Nanobody changes against a DUF309 protein from Acidianus

The surface that the nanobody covered on its target, a DUF309 domain-containing protein from Acidianus, was mostly helical, with a short strand and a few loop residues. It combined aromatic and aliphatic patches with lysines, arginines and glutamates. The starting binder reached it with all three CDR loops. Structures and outcomes alike were computed, not measured, so every verdict on binding is a prediction from a modelled interface.

Target sequence: MERKIYFYDKEKYFPLIKQFLRERGINVIDVRLCKYMEVDAEGNVEDILGKANFIVDTKNLEEGNFFYLFSEGRFWEAHESLEKIWRTKDGKEKDFQQSLILIATAMLKYCKGEKDIAFKLIMNAREILGKTTNNELLEFLKNIIVQK

Starting nanobody: EVQLLESGGGLVQAGDSLRLSCAASGRTLFTYDVGWFRQAPGKEREFVAAINWIEGSTYYADSVKGRFTISRDNAKNTVYLQMNSLKPEDTAIYYCAAAFDVDYNYPELSGEYAYWGQGTQVTVSS

Backbone model:
Amino acid sequence: MERKIYFYDKEKYFPLIKQFLRERGINVIDVRLCKYMEVDAEGNVEDILGKANFIVDTKNLEEGNFFYLFSEGRFWEAHESLEKIWRTKDGKEKDFQQSLILIATAMLKYCKGEKDIAFKLIMNAREILGKTTNNELLEFLKNIIVQK
Amino acid sequence: EVQLLESGGGLVQAGDSLRLSCAASGRTLFTYDVGWFRQAPGKEREFVAAINWIEGSTYYADSVKGRFTISRDNAKNTVYLQMNSLKPEDTAIYYCAAAFDVDYNYPELSGEYAYWGQGTQVTVSS
Repeated sequence: MERKIYFYDKEKYFPLIKQFLRERGINVIDVRLCKYMEVDAEGNVEDILGKANFIVDTKNLEEGNFFYLFSEGRFWEAHESLEKIWRTKDGKEKDFQQSLILIATAMLKYCKGEKDIAFKLIMNAREILGKTTNNELLEFLKNIIVQK
Repeated sequence: EVQLLESGGGLVQAGDSLRLSCAASGRTLFTYDVGWFRQAPGKEREFVAAINWIEGSTYYADSVKGRFTISRDNAKNTVYLQMNSLKPEDTAIYYCAAAFDVDYNYPELSGEYAYWGQGTQVTVSS
């Protein structure tokens, strides 16, 4: 079975859902909760949880989609869109990509109600961004934060 | 596609110390929670220790508290398990496990972890 992300209404989430799916033969990579409940797994998740709102195939994740994915509340995908690029960068560009990864992770923690952790991640990202220059990204992040 | 590799296992005497390492390839561990589990022959896999990547909060099984210490080095992309005062009962295959977001109400549940290493053998003779 290929790895896919199944997107459900967030209200379908329940504690220990990862273990519940694994006990039923699903190779669960993660379950993430924000705009959607995202079930990242190999196996037929829909046989257990019902029809997903939509499904994304993880082998087709493209670099450079961070801002779109972030604006859609798909923060893990935003994170992943930079991981391959980040590994090939150095210096200021690597720091910049790392800060974006931290910001995406912060939003995942915020969505779980872990606001103190989310704030700490944002502060870490701000510290790293202070070492780099990128006005376009800073303007984008400010616009996303203001729109909430 | 996180690949975890444990190292540092071996044969030691009771009372000795060992440090296990869990290194990742394919991506960094700096946004992942990491746990150590162990399995002795004929027994179920059991929780040993876990570390939260953000706050560094640590969790230990009662059987290892005070003897084992979990730590992480983000620069080296590695998590360590320092095992002191080893006993024959610590003999097991030790597994490193990771997940992007472990439920901290249940850090001891293996079902919370998505990625698993191959394991490293620790044998403690009397």

Residues were numbered sequentially along each chain, not by an antibody scheme. Each mutant was made by changing binder residues in the running best, initially the starting nanobody.

Mutant 1. G111A with Y113D, both in CDR3, underperformed in silico. Gly111 had made a backbone hydrogen bond to target Arg22, which Tyr113 also grazed. The mutant could not be placed reliably on the target, so there were no new contacts to show which change was responsible, and neither was kept.

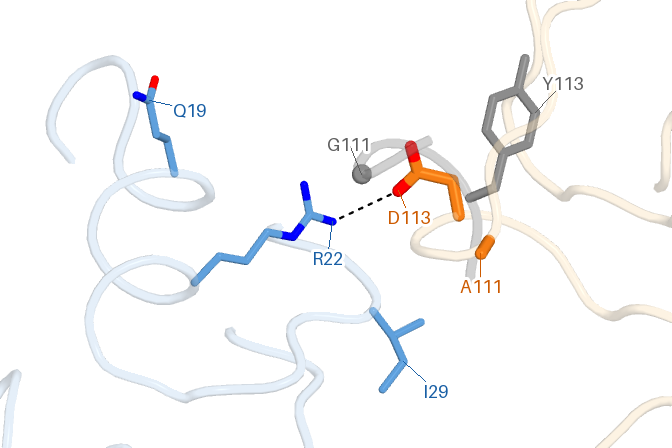
G111A and Y113D near target Gln19, Arg22 and Ile29, with old side chains in gray, new ones in orange and target residues in blue. Dashes in these pictures mark polar contacts in a single prediction; some don't hold up in repeat predictions, and the text doesn't count them.

Mutant 2. The predicted effect of T28F with D101N was about neutral. In CDR1, Thr28 had skimmed target Glu83 and Arg87, whereas Phe28 rested against target Trp86. In CDR3, Asn101 gave up salt bridges to target Lys109 and Lys112, but hydrogen-bonded to Lys112 and the Val31 backbone and removed a negative charge near target Glu114. Gains and losses may have cancelled, and the running best stood.

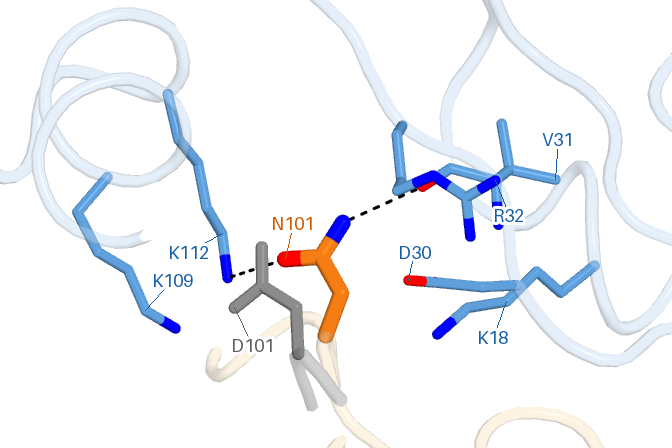
D101N among target Lys18, Val31, Lys109 and Lys112.

Mutant 3. G26L performed about level with the running best in silico. Gly26 in CDR1 had no stable contact, and leucine only brushed target Arg87, while binder Glu55 lost its contact with target Ile117. The added side chain apparently found little to grip, and it was not retained.

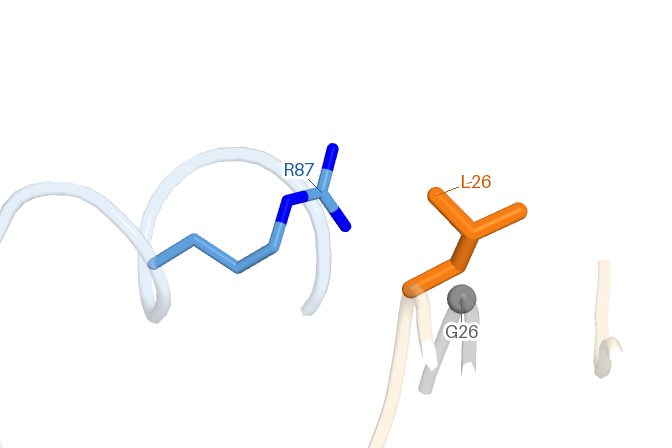
G26L beside target Arg87.

Mutant 4. For V102W with Y115D, the predicted effect was negative. In CDR3, Val102 had lightly touched target Lys112, and Tyr115 had lain against Ile29 on the target's strand. No dependable binding mode emerged. Tryptophan may have been too bulky, or aspartate a poor partner for isoleucine.

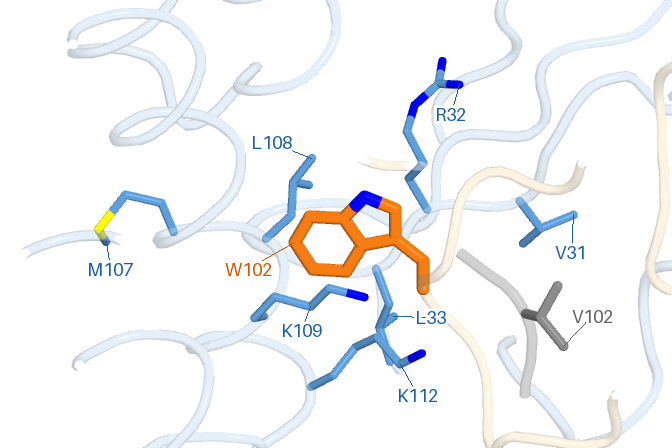
V102W laid onto the earlier design's pose, near target Val31, Arg32, Leu108 and Lys112.

Mutant 5. Y106M with Y115W underperformed the running best in silico. These CDR3 tyrosines had covered target Leu16 and Ile29, respectively, and the mutant's placement was uncertain. Both replacements were hydrophobic, which suggested that shape or the tyrosine hydroxyl also mattered at one or both positions.

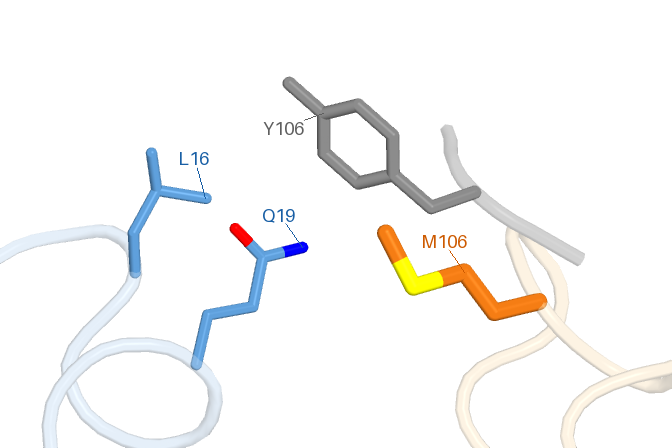
Y106M beside target Leu16 and Gln19.

Mutant 6. Pairing F30Y with Y106L had a negative predicted effect. Phe30 in CDR1 had nestled against target Gln98, Ile101 and Leu102, and Tyr106 against target Leu16. The mutant gave no convincing complex. A hydroxyl on that largely nonpolar helical patch could have been costly, as could the loss of the ring at 106.

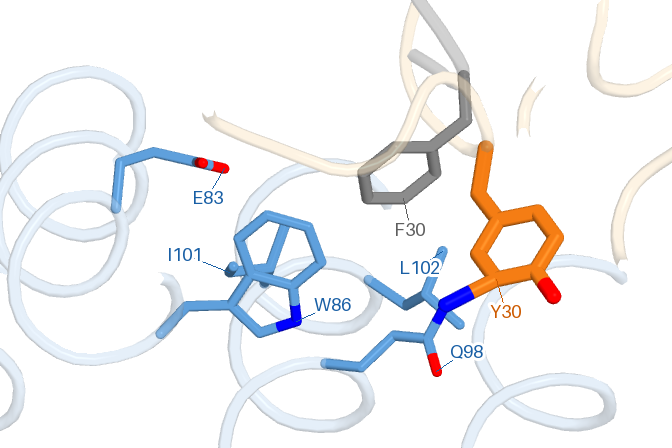
F30Y among target Trp86, Gln98, Ile101 and Leu102.

Mutant 7. On its own, Y106G underperformed in silico. Glycine removed the side chain that had covered target Leu16, and the binder had no well-defined position. This single change showed that Tyr106 mattered, probably by burying the leucine or by steadying CDR3, in keeping with the methionine and leucine mutants.

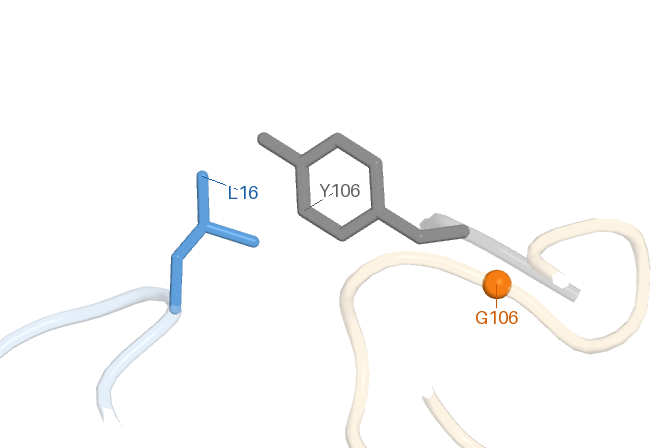
Y106G beside target Leu16.

Mutant 8. The predicted effect of F100Y was negative. Phe100 in CDR3 had sat among target Trp76, His79, Thr105 and Leu108, all on helices. Adding just a hydroxyl left the complex unresolved. A buried hydroxyl needs a hydrogen-bond partner, and in this version of the loop it may not have reached one.

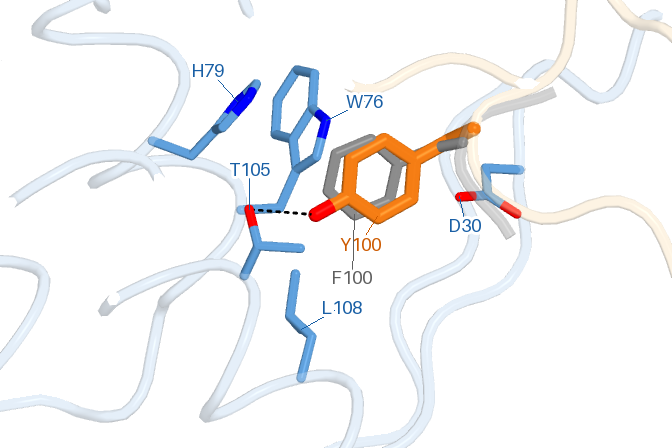
F100Y among target Trp76, His79, Thr105 and Leu108.

Mutant 9. G111N with A114D underperformed in silico. The backbone hydrogen bond from Gly111 to target Arg22 and the contact of Ala114 with target Ile29 could no longer be assessed, because the placement was unreliable. A charge beside the isoleucine was a plausible cause, although the pair did not isolate it.

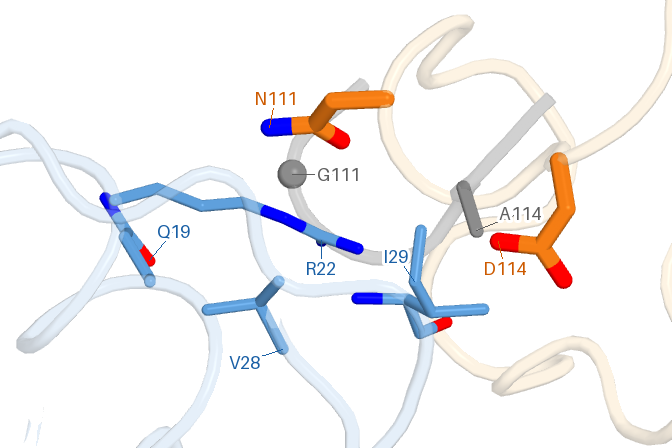
G111N and A114D near target Gln19, Arg22, Val28 and Ile29.

Mutant 10. Taken alone, A114D had a negative predicted effect. Alanine had offered target Ile29 a small nonpolar surface, and aspartate gave no credible complex, perhaps because a carboxylate is costly to strip of water there. This change could have sufficed to explain the previous result. The starting nanobody remained the running best.

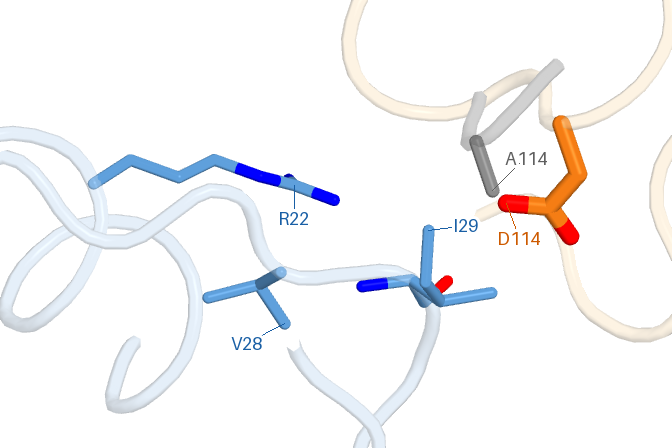
A114D near target Arg22, Val28 and Ile29.

Mutant 11. Y104V with G111T outperformed the running best in silico. In CDR3, Tyr104 had only grazed target Lys109, whereas Val104 lay against target Glu114 and made a backbone hydrogen bond to it. Thr111 kept the backbone bond to target Arg22 and added packing against Gln19 and Arg22, which glycine had lacked. Binder Glu55 also gained contact with target Lys120. Either change may have seated the loop more closely, and both were carried forward.

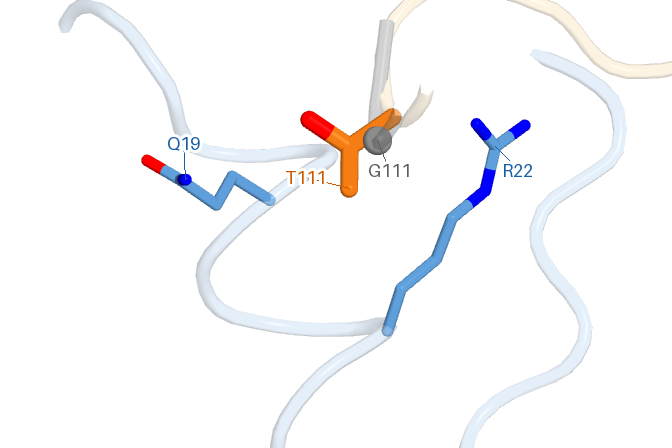
G111T beside target Gln19 and Arg22.

Mutant 12. With F100Y and V104M, the predicted effect was strongly negative. Phe100 had occupied the site around target Trp76 and His79, and Val104 had engaged target Glu114, but the mutant had no trustworthy arrangement. The tyrosine had already been unfavorable alone, so the part played by the longer methionine remained unclear.

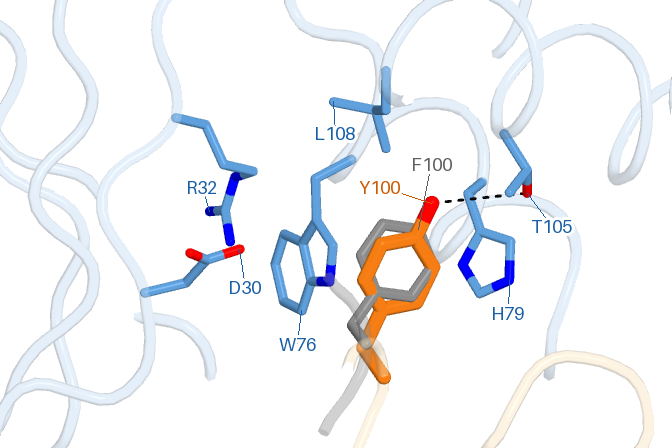
F100Y near target Arg32, Trp76, His79, Thr105 and Leu108.

Mutant 13. I54Y with F100I underperformed by a wide margin in silico. In the running best, Ile54 in CDR2 leaned on target Lys120 and Leu121, while Phe100 met target Trp76, His79, Thr105 and Leu108. The mutant's position was uncertain. A branched isoleucine may have filled the aromatic site poorly, or tyrosine may have crowded the CDR2 contact.

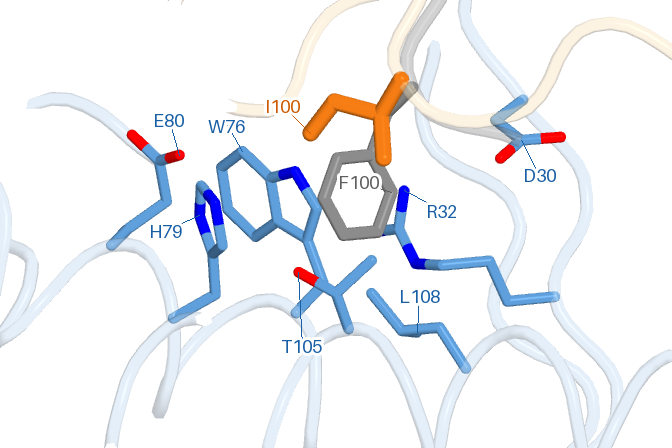
F100I among target Trp76, His79, Thr105 and Leu108.

Mutant 14. The predicted effect of F100Y with D101S was positive. Tyr100 kept the ring's earlier contacts, reached target Arg32 and hydrogen-bonded to target Thr105. Ser101 retained the backbone bond to target Lys18 and traded the salt bridges with Lys109 and Lys112 for a hydrogen bond to Lys112, also removing the like charge near target Glu114. Since F100Y had been unfavorable beside Asp101, the small neutral neighbor may have let the tyrosine settle. Both changes entered the running best.

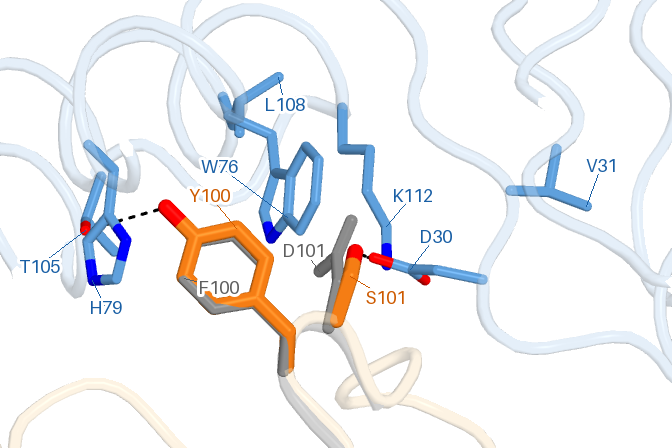
F100Y and D101S near target Trp76, His79, Thr105, Leu108 and Lys112.

Mutant 15. Y100F with E112D greatly underperformed in silico. Tyr100 had hydrogen-bonded to target Thr105, and Glu112 in CDR3 had held target Lys18 through a salt bridge and a backbone hydrogen bond. No reliable complex remained. Phenylalanine lacked the hydroxyl and the shorter aspartate may have fallen short of the lysine, but the two effects could not be separated.

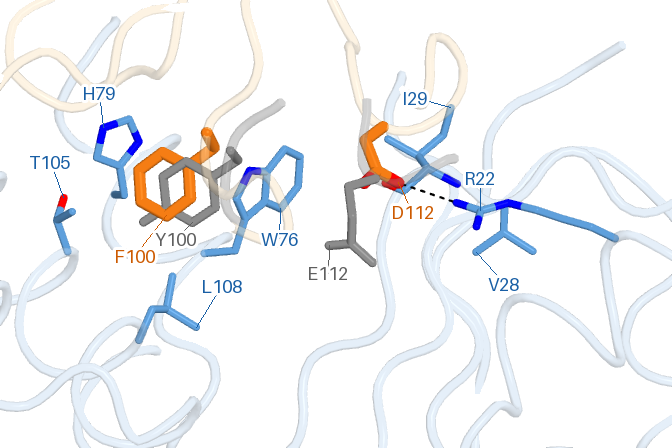
Y100F and E112D near target Arg22, Ile29, Trp76, His79 and Thr105.

Mutant 16. L109Y outperformed the running best in silico. Leu109 in CDR3 had made only glancing contact with target Leu16, whereas tyrosine packed against it, and binder Tyr106 gained contact with target Pro15. The broader ring probably helped cover this nonpolar loop more fully. The gain belonged to this single change, which was carried forward.

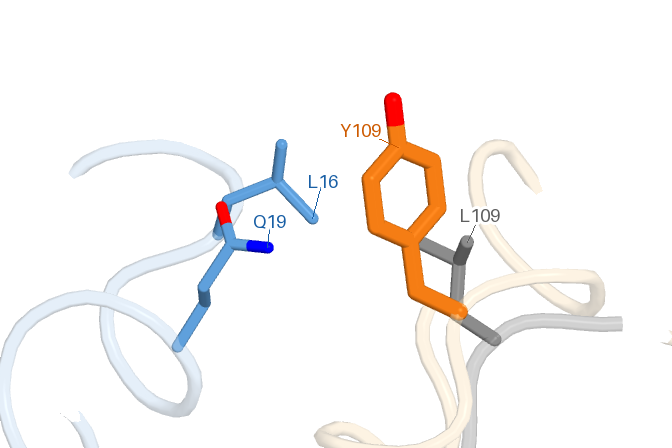
L109Y beside target Leu16 and Gln19.

Mutant 17. Combining S101D with N105L had a strongly negative predicted effect. Ser101 had hydrogen-bonded to target Lys18 and Lys112, while Asn105 in CDR3 had no lasting contact. The mutant could not be positioned with confidence. Restoring aspartate beside Tyr100 recreated a pairing that had fared poorly before, although leucine could also have disturbed the loop.

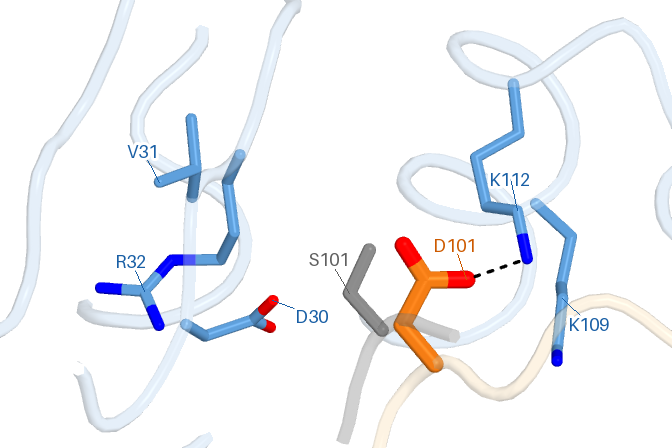
S101D near target Asp30, Val31, Arg32, Lys109 and Lys112.

Mutant 18. S101D with V104M underperformed heavily in silico. The bonds from Ser101 to target Lys18 and Lys112, and from Val104 to target Glu114, gave way to an ill-defined complex. The change shared with the previous mutant cast suspicion on Asp101, but Met104 had also appeared in an unfavorable pair. Neither change was kept.

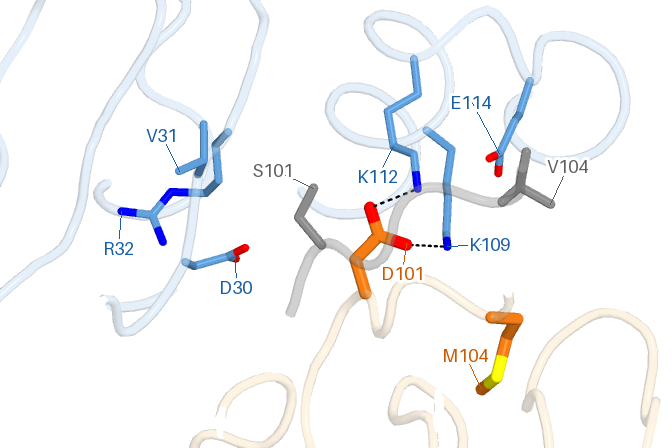
S101D and V104M near target Asp30, Lys109, Lys112 and Glu114.

The best design overall was mutant 16, which carried F100Y, D101S, Y104V, L109Y and G111T, all in CDR3. It far outperformed the starting nanobody in silico, although its interface was predicted with only moderate confidence.

Final nanobody: EVQLLESGGGLVQAGDSLRLSCAASGRTLFTYDVGWFRQAPGKEREFVAAINWIEGSTYYADSVKGRFTISRDNAKNTVYLQMNSLKPEDTAIYYCAAAYSVDVNYPEYSTEYAYWGQGTQVTVSS

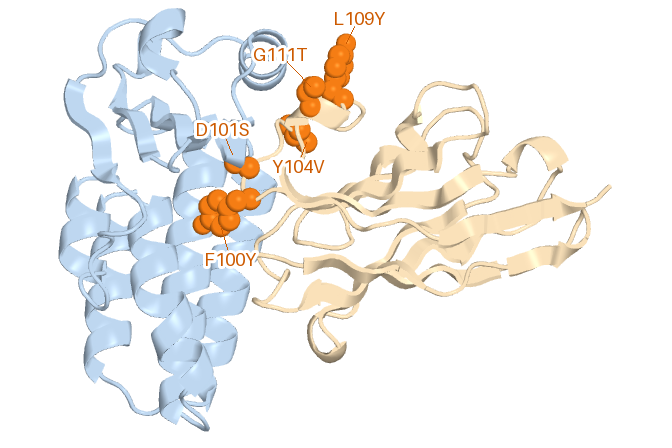
The whole final complex, with the target in pale blue, the binder in pale orange and the side chains that differ from the start as orange spheres.

Against this target, the predictions favored an interface carried largely by CDR3. They preferred an aromatic ring at binder position 100 against target Trp76, His79, Thr105 and Leu108, with tyrosine favored only alongside the small, neutral Ser101. They also favored tyrosines at 106 and 109 over target Leu16 and, as a pair, the compact branched Val104 and Thr111 against target Glu114, Gln19 and Arg22. Beside target Ile29, the small nonpolar Ala114 was preferred to a charge.

The favored design also kept Phe30 on the patch around target Ile101, Ile54 against target Lys120, and salt bridges from Arg27 and Glu112 to target Glu80 and Lys18, although none of these was tested alone. The predictions argued against aspartate at 114, aspartate at 101 next to Tyr100, and removal of the ring at 106. More tentatively, because the evidence came from paired changes, they favored keeping the ring at 100 and leaving Tyr113 and Tyr115 in place.